The target is a bacterial nitrogenase-associated protein: MAFIIFYEKPGCINGGKQKKILIRAGNILECRNILTYPWSTDNLQPFIAGKRPQDIMNYTAPAIKEEKINPVNLSIEEAVALMVSDPILIKRPLIEVDALFIQGFDHPELKPYLGEWDSSEDVITCPNLQTLSCDDQQKEEKP

The starting binder is an antibody Fv: VH: EVQLVESGGGLIQPGGSLRLSCAASGLKLRLHAMHWVRQAPGKGLEWVSVLYAYGSTYYADSVKGRFTISRNNSKNTLYLQMNSLRAEDTAIYYCARISPNPEISWGQGTLVTVSS VL: DIQMTQSPSSVSASVGDRVTITCRASQGIDNALAWYQQKPGKAPQLLIYAASYLASGVPPRFSGSGSGTDFTLTITSLQPEDFASYYCQQFNIDYTWTFGGGTKVEIK

Here is the predicted structure of the unmutated complex.
Amino acid sequence: MAFIIFYEKPGCINGGKQKKILIRAGNILECRNILTYPWSTDNLQPFIAGKRPQDIMNYTAPAIKEEKINPVNLSIEEAVALMVSDPILIKRPLIEVDALFIQGFDHPELKPYLGEWDSSEDVITCPNLQTLSCDDQQKEEKP
Amino acid sequence: EVQLVESGGGLIQPGGSLRLSCAASGLKLRLHAMHWVRQAPGKGLEWVSVLYAYGSTYYADSVKGRFTISRNNSKNTLYLQMNSLRAEDTAIYYCARISPNPEISWGQGTLVTVSS
Amino acid sequence: DIQMTQSPSSVSASVGDRVTITCRASQGIDNALAWYQQKPGKAPQLLIYAASYLASGVPPRFSGSGSGTDFTLTITSLQPEDFASYYCQQFNIDYTWTFGGGTKVEIK
């Protein structure tokens, strides 16, 4: 059991599935809206330290998908400034647990917190939870 | 320290055109969403337009087709081109950096009066 | 555009009073709502972001609550400097940033 801070886009179906996995494993979640959280260079840095703009940015965000921004052409400082200004550009989820700062649900450091939940039973119903973007989901009307 | 300084307001006749400027210091406009917000005398705040860092623009219905937001990144200056002005466009126009987080900055405004 | 309906349009109050201002969105906006204070002749100042978080330097007598469509700003003990106009704003849900109509808090 761990206390997890989970940064999400509200209404995202894949984010909802990710939260269910973590809760079923016995963790207690505090959920934060990634789009409205008061990001700064300082509080974003632990999630992205040592990574490149193409590794940390959300390629399904409209600005990147439409080629208005190319992360490969950004300095890390420019990428962070854009992400702080427009958090849809942050690759999701961001997870804070036991002094770890994790970006991405497929991150190896998250594995201990997934518990004994057998993904083979849910793989048929929830494939690609690690990679499927919320921006590909057109119906976000669930409570 | 972020500073936003509006200019270009004045008196104009209905149907006329006017261009507002907002000189920014302490931030790079190309990295932030920038806004125009107006306030008619004695009335509330009305959002007018946004220019996102990546260049996309959006407008309130009341100004669509008449107003154009733009910027010059080398001068670090935001613009609002206002065409086909009407009496109801009379307002103080504020330049602002508005974002989902508390990094919000406002200029002091420039007055536009549209009157015969 | 998302419409923001703010009430009341004005309230007369005395120092020490509790003041409550409401804002309703025409569609769900989660917690994507800010509150601003504006004094006459001045630019607006941020009070609350993400429905409930106080901006830096804002006294704890201000609080915000709500999610979805219904939001509330509360001043628990009105001070002389709190006589101002207050506005809610939804942000970036449909790429627009609409304001509520405002509430003028006046000295009784």

H: and L: mark the heavy and light chains, numbered sequentially, and unprefixed residues belong to the target. The heavy chain meets helical residues A63, E78 and A81 and loop residues K68, I69 and P38. The light chain reaches strand residue N33 and loop residues P10, T36 and P38. Every structure and outcome here is computed, with none measured.

## Candidate 1

H:S56->D/H:P100->I is predicted to improve binding. In CDR-H2, the hydrogen bond from H:S56 to K68 becomes a salt bridge, pairing opposite charges. In CDR-H3, isoleucine packs against T36 and P38 where proline only grazed the target, although L:F91 loses its T36 contact. Either edit could be responsible. Both enter the parent sequence, the best design so far, on which each new candidate builds.

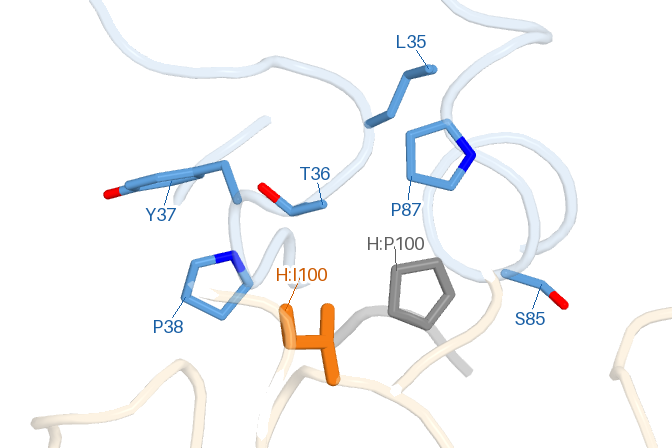
H:P100->I near T36, P38 and P87, with the old side chain gray, the new one orange and target residues blue. Dashes in these pictures mark polar contacts in a single prediction; the text follows the consensus of the predictions, so the two can differ.

## Candidate 2

H:L31->Y/L:N31->R/L:A32->M gives a large predicted loss. In the parent sequence, H:L31 rests against E78, A81 and L82, L:N31 hydrogen-bonds to T36, and L:A32 brushes T36. All three replacements are bigger, so crowding is plausible, but no reliable pose emerges to show it.

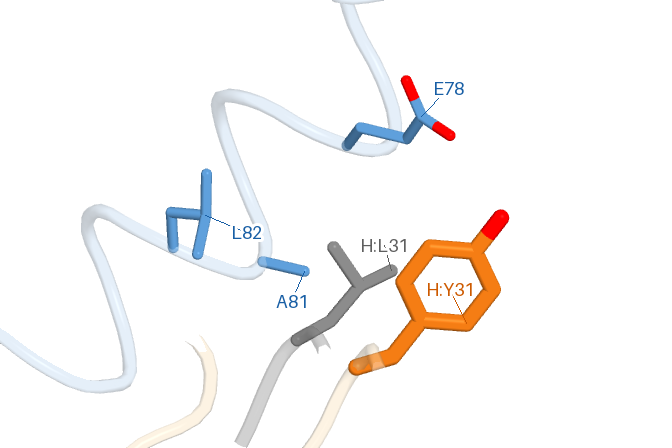
H:L31->Y overlaid on the parent pose, beside E78, A81 and L82.

## Candidate 3

H:L31->F alone is a far poorer predicted binder, with no dependable placement on the target. Phenylalanine is hydrophobic too, so shape probably matters at this CDR-H1 position. Branched leucine may fit the helix surface at A81 and L82 in a way a rigid ring cannot.

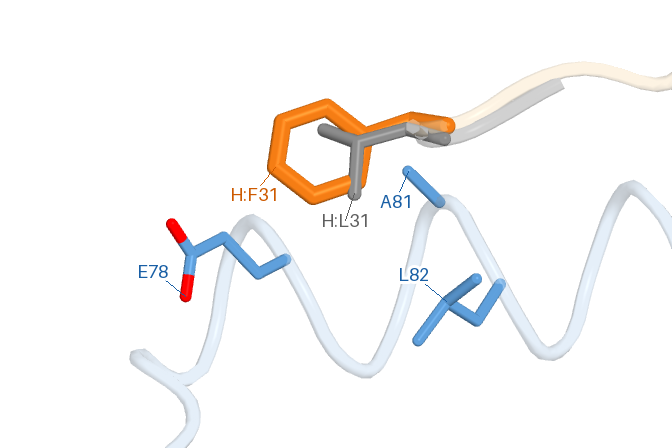
H:L31->F beside E78, A81 and L82.

## Candidate 4

H:L31->F/H:Y54->L underperforms badly in silico, and its pose is uncertain. The second edit removes a CDR-H2 ring that lies against A63, K68 and I69. Since H:L31->F causes a large loss by itself, this says little about leucine at H:54.

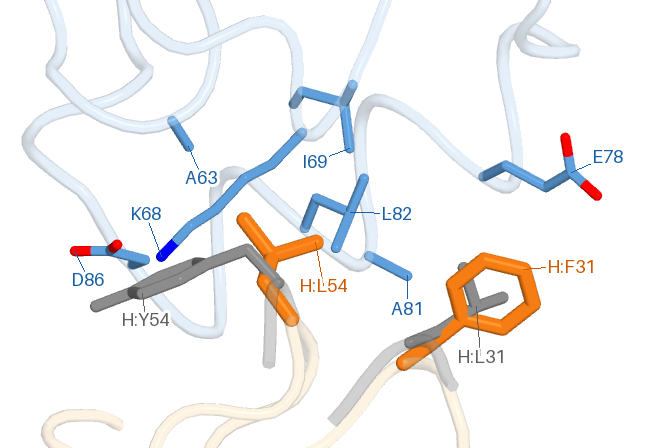
H:Y54->L and H:L31->F with A63, K68, I69, E78, A81 and L82.

## Candidate 5

H:R30->F/H:Y54->L/L:D30->N is predicted to impair binding severely. Phenylalanine cannot keep H:R30's salt bridge to E78, leucine offers less packing surface than tyrosine, and asparagine removes the charge from a hydrogen-bond partner of N33 and T36. Without a trustworthy pose, the costs cannot be separated.

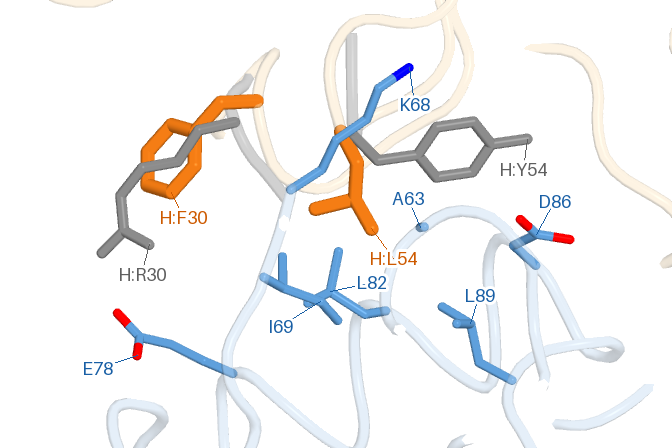
H:Y54->L and H:R30->F with A63, K68, I69 and E78.

## Candidate 6

H:A33->L/H:Y54->M/L:D30->L brings another large predicted loss, and the complex is poorly defined. Leucine adds bulk where H:A33 skims S85, and flexible methionine replaces the ring against A63, K68 and I69. At L:30, a leucine side chain cannot hydrogen-bond to N33 or T36. Any of these could contribute.

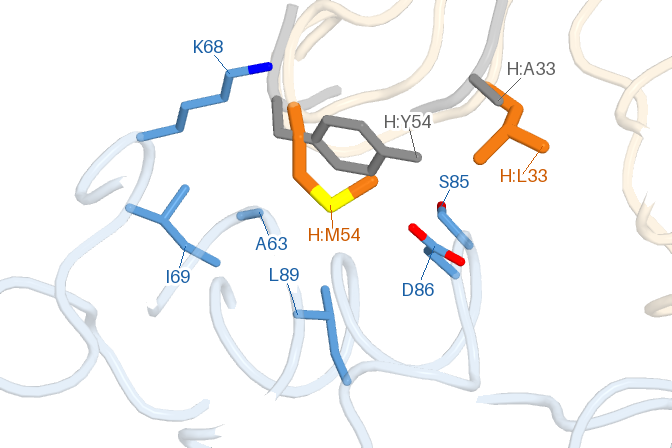
H:Y54->M and H:A33->L with A63, K68, I69 and S85.

## Candidate 7

H:D56->Y/H:N101->Q is a much poorer predicted binder, with no convincing pose. Tyrosine gives up the charge pairing with K68. H:N101 packs against P38 and W39 and hydrogen-bonds to the W39 backbone, and glutamine's extra carbon may put its amide out of register.

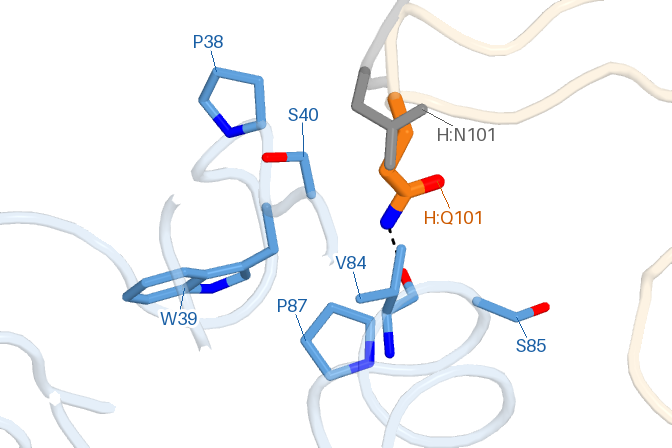
H:N101->Q near P38, W39 and S85.

## Candidate 8

H:R30->H/H:I100->W strongly underperforms in silico and cannot be placed reliably. Histidine is shorter than arginine and mostly neutral, making it a doubtful partner for E78. Tryptophan may also be too large for isoleucine's space against T36 and P38. The parent sequence remains candidate 1.

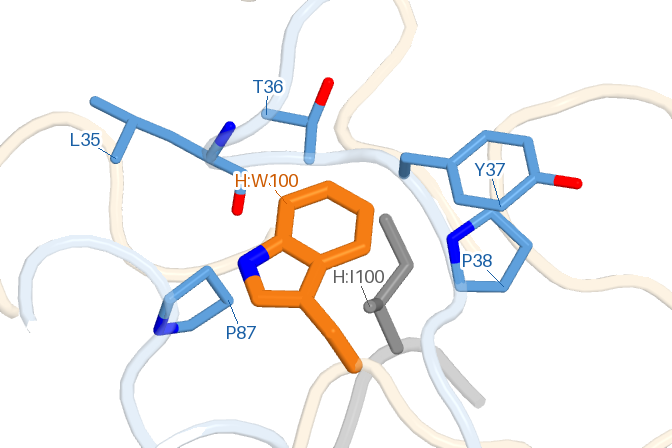
H:I100->W near T36, P38 and P87.

## Candidate 9

H:A33->Q/H:S99->P yields a predicted gain. Where alanine only skimmed S85, H:Q33 hydrogen-bonds to it through its own backbone and also bonds to the S85 backbone. Neither residue at H:99 makes steady target contact, though proline could stiffen CDR-H3. Elsewhere, H:Y52 now packs against D86 and L:Y53 against Y37. Both edits carry forward, their separate contributions unknown.

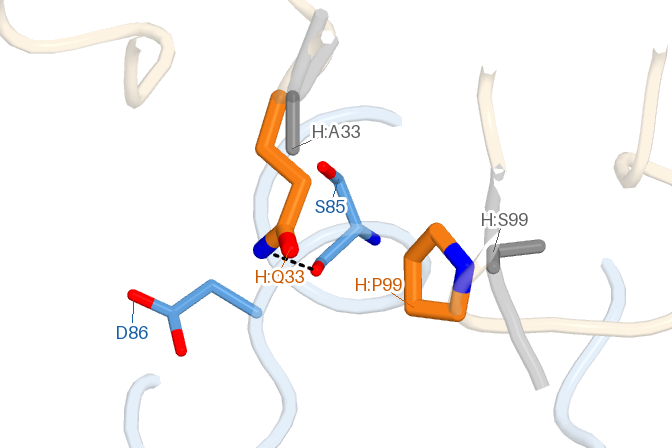
H:A33->Q and H:S99->P with S85 and D86.

## Candidate 10

H:H32->D/H:Q33->A/H:I100->P outperforms the parent sequence in silico. Aspartate, a good acceptor for a serine hydroxyl, hydrogen-bonds to S85, which histidine hardly reached. The restored H:A33 keeps the bond made through its backbone, so that contact does not need glutamine. H:P100 packs against P87, as isoleucine did in candidate 9.

The pose shifts, adding packing of H:D56 against K68 and H:N101 against S85, plus a hydrogen bond from framework residue L:Y49 to the T36 backbone. All three edits are kept.

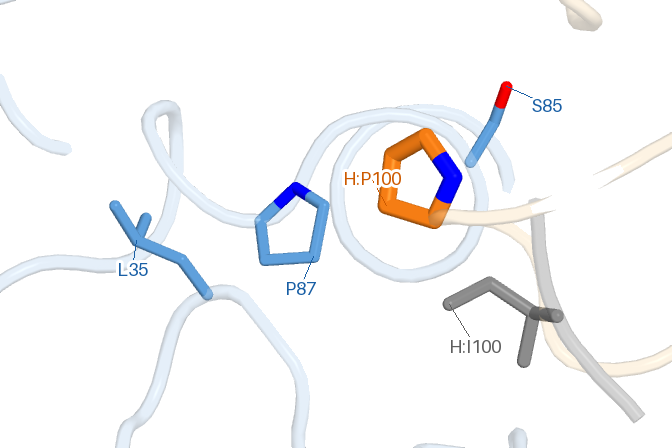
H:I100->P near L35, S85 and P87, with the old binder overlaid on the new pose.

## Candidate 11

H:N101->S/L:D30->P is predicted to impair binding. The smaller serine only brushes V84 and S85, and proline gives up L:D30's hydrogen bond to N33. H:P102 gains contact with V84, but the bonds from H:D32 and H:A33 to S85 disappear, as does that from L:Y49 to T36. The loss may reflect this wider loosening.

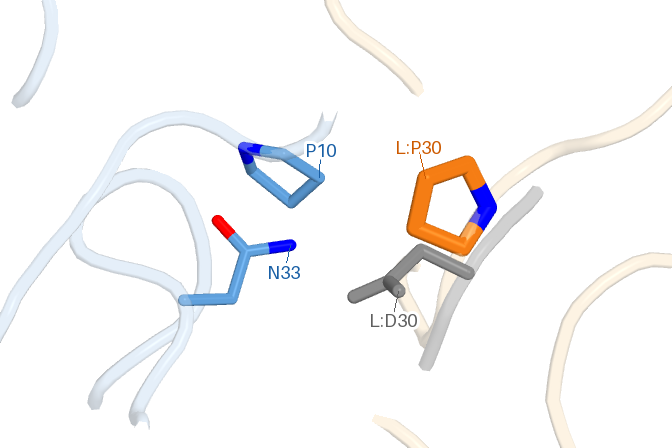
L:D30->P beside P10 and N33.

## Candidate 12

H:Y54->F/L:A32->T/L:D94->F is a far poorer predicted binder. H:F54 keeps the packing against A63, K68 and I69 but lacks the hydroxyl for tyrosine's hydrogen bond to D86. L:32 still only grazes T36, and L:94 the target's C-terminal tail. L:N31 gains packing against T36, while the H:P100 contact with P87 and the L:Y49 bond to T36 vanish. No single edit can be blamed.

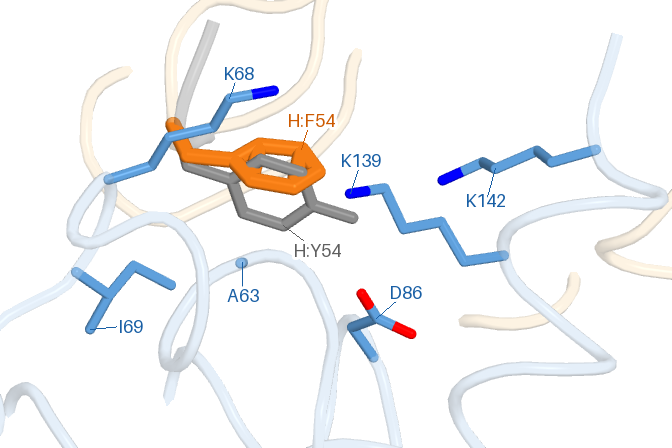
H:Y54->F with A63, K68, I69 and D86.

## Candidate 13

H:L31->E/L:T96->L produces a large predicted loss and no credible pose. Glutamate puts a negative charge on a largely nonpolar patch next to E78, which may repel it. L:T96 has no steady target contact, so any effect of that edit is probably indirect.

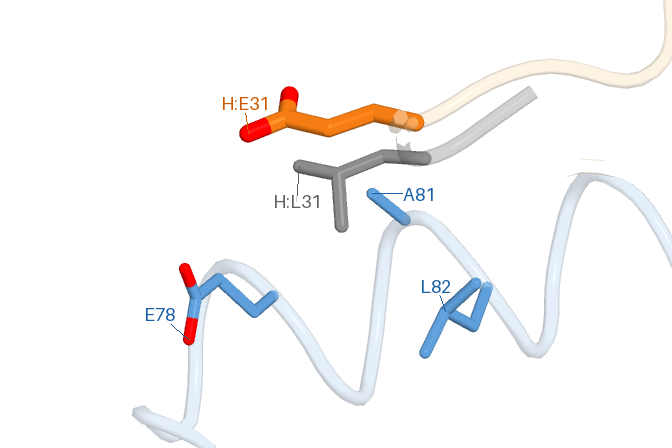
H:L31->E overlaid on the parent pose, beside E78, A81 and L82.

## Candidate 14

H:P102->L/L:D30->E is predicted to impair binding sharply, leaving the pose unresolved. H:P102 packs against P38 and W39, and leucine would change both that fit and the loop's rigidity. Glutamate keeps L:D30's charge but may overshoot its hydrogen-bond partner, N33.

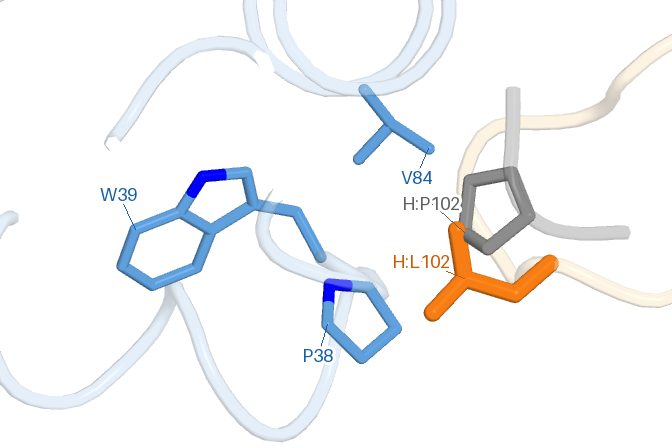
H:P102->L overlaid on the parent pose, near P38, W39 and V84.

## Candidate 15

L:N31->Y underperforms by a wide margin in silico. With no reliable pose, the reason is an inference: the compact CDR-L1 amide hydrogen-bonds to T36, and a long side chain may not fit there. That would also be consistent with arginine in candidate 2.

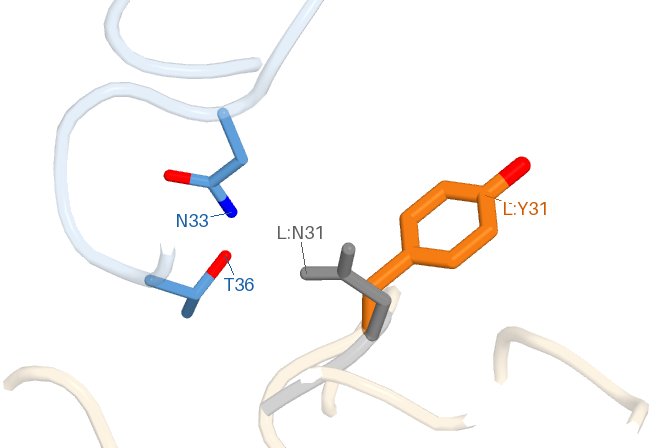
L:N31->Y overlaid on the parent pose, beside N33 and T36.

## Candidate 16

H:P100->I gives a large predicted loss. Isoleucine still packs against P87, but the pose shifts. H:Y54 loses its bond to D86, H:D56 its packing against K68, and H:N101 its packing against S85. The same edit was part of the gain in candidate 1, so either H:S56->D carried that pair or proline's backbone constraint matters more in the present sequence.

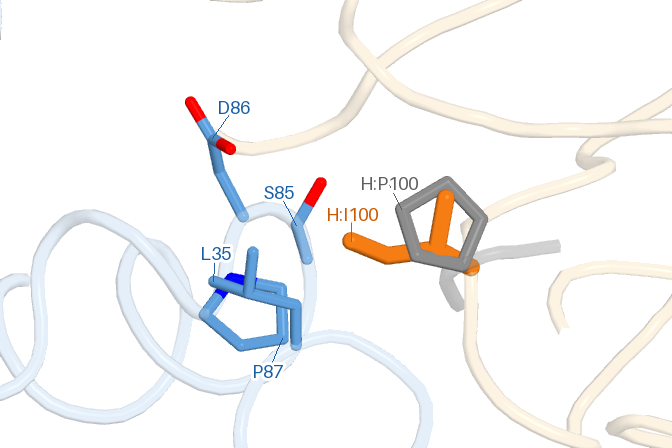
H:P100->I near L35, S85, D86 and P87.

## Candidate 17

H:Y58->E is predicted to improve binding. This CDR-H2 tyrosine packed against K139 in the target's tail, whereas glutamate makes no steady contact. The pose shifts and H:Y54 loses its hydrogen bond to D86, so that bond appears dispensable. The contacts do not explain the gain. The edit is kept.

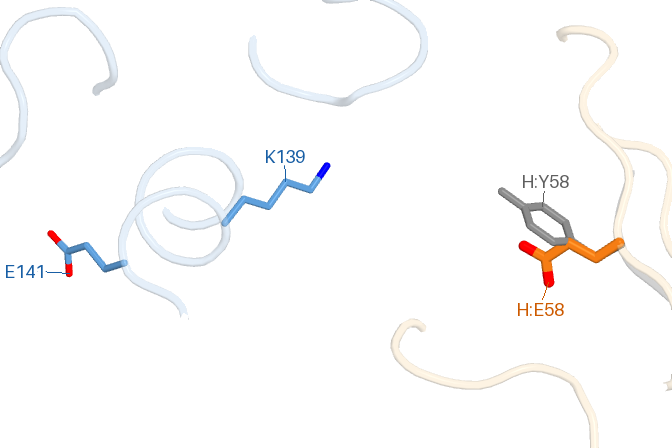
H:Y58->E with K139 and E141.

## The resulting design

Candidate 17 is the best overall, a far better predicted binder than the start, with a confidently modelled interface. Its net edits are H:H32->D/H:S56->D/H:Y58->E/H:S99->P.

Its sequence is: VH: EVQLVESGGGLIQPGGSLRLSCAASGLKLRLDAMHWVRQAPGKGLEWVSVLYAYGDTEYADSVKGRFTISRNNSKNTLYLQMNSLRAEDTAIYYCARIPPNPEISWGQGTLVTVSS VL: DIQMTQSPSSVSASVGDRVTITCRASQGIDNALAWYQQKPGKAPQLLIYAASYLASGVPPRFSGSGSGTDFTLTITSLQPEDFASYYCQQFNIDYTWTFGGGTKVEIK

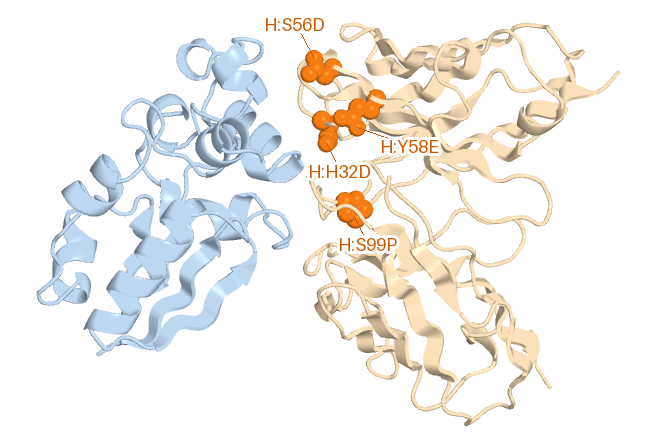
The final complex, with the target pale blue, the binder pale orange and side chains that differ from the start as orange spheres.

## What this target wants

The predictions favor compact, close-fitting side chains. The clearest evidence comes from single edits, which support leucine at H:31 against A81 and L82, a small amide at L:31 for N33 and T36, and, in the later designs, proline at H:100 against P87. They also favor glutamate over tyrosine at H:58, for unclear reasons.

Combined edits point more tentatively to complementary charges, with H:R30 facing E78 and H:D56 facing K68, and to hydrogen bonds to S85 from H:D32 and the H:A33 backbone. They support keeping H:Y54 against A63, K68 and I69, H:N101 against S85, H:P102 against P38, and L:D30 near P10. The light chain completes the modelled interface, with L:Y49, L:A50, L:Y53 and L:F91 covering T36 to P38, and L:I93 against L35 and I88.

The predictions argue against aromatic rings at H:31 or L:31 and, less firmly, against an acid at H:31 or removing either salt bridge. Extra hydrophobic bulk generally fares poorly here, and an edit that accompanies a gain in one sequence needs rechecking in the next.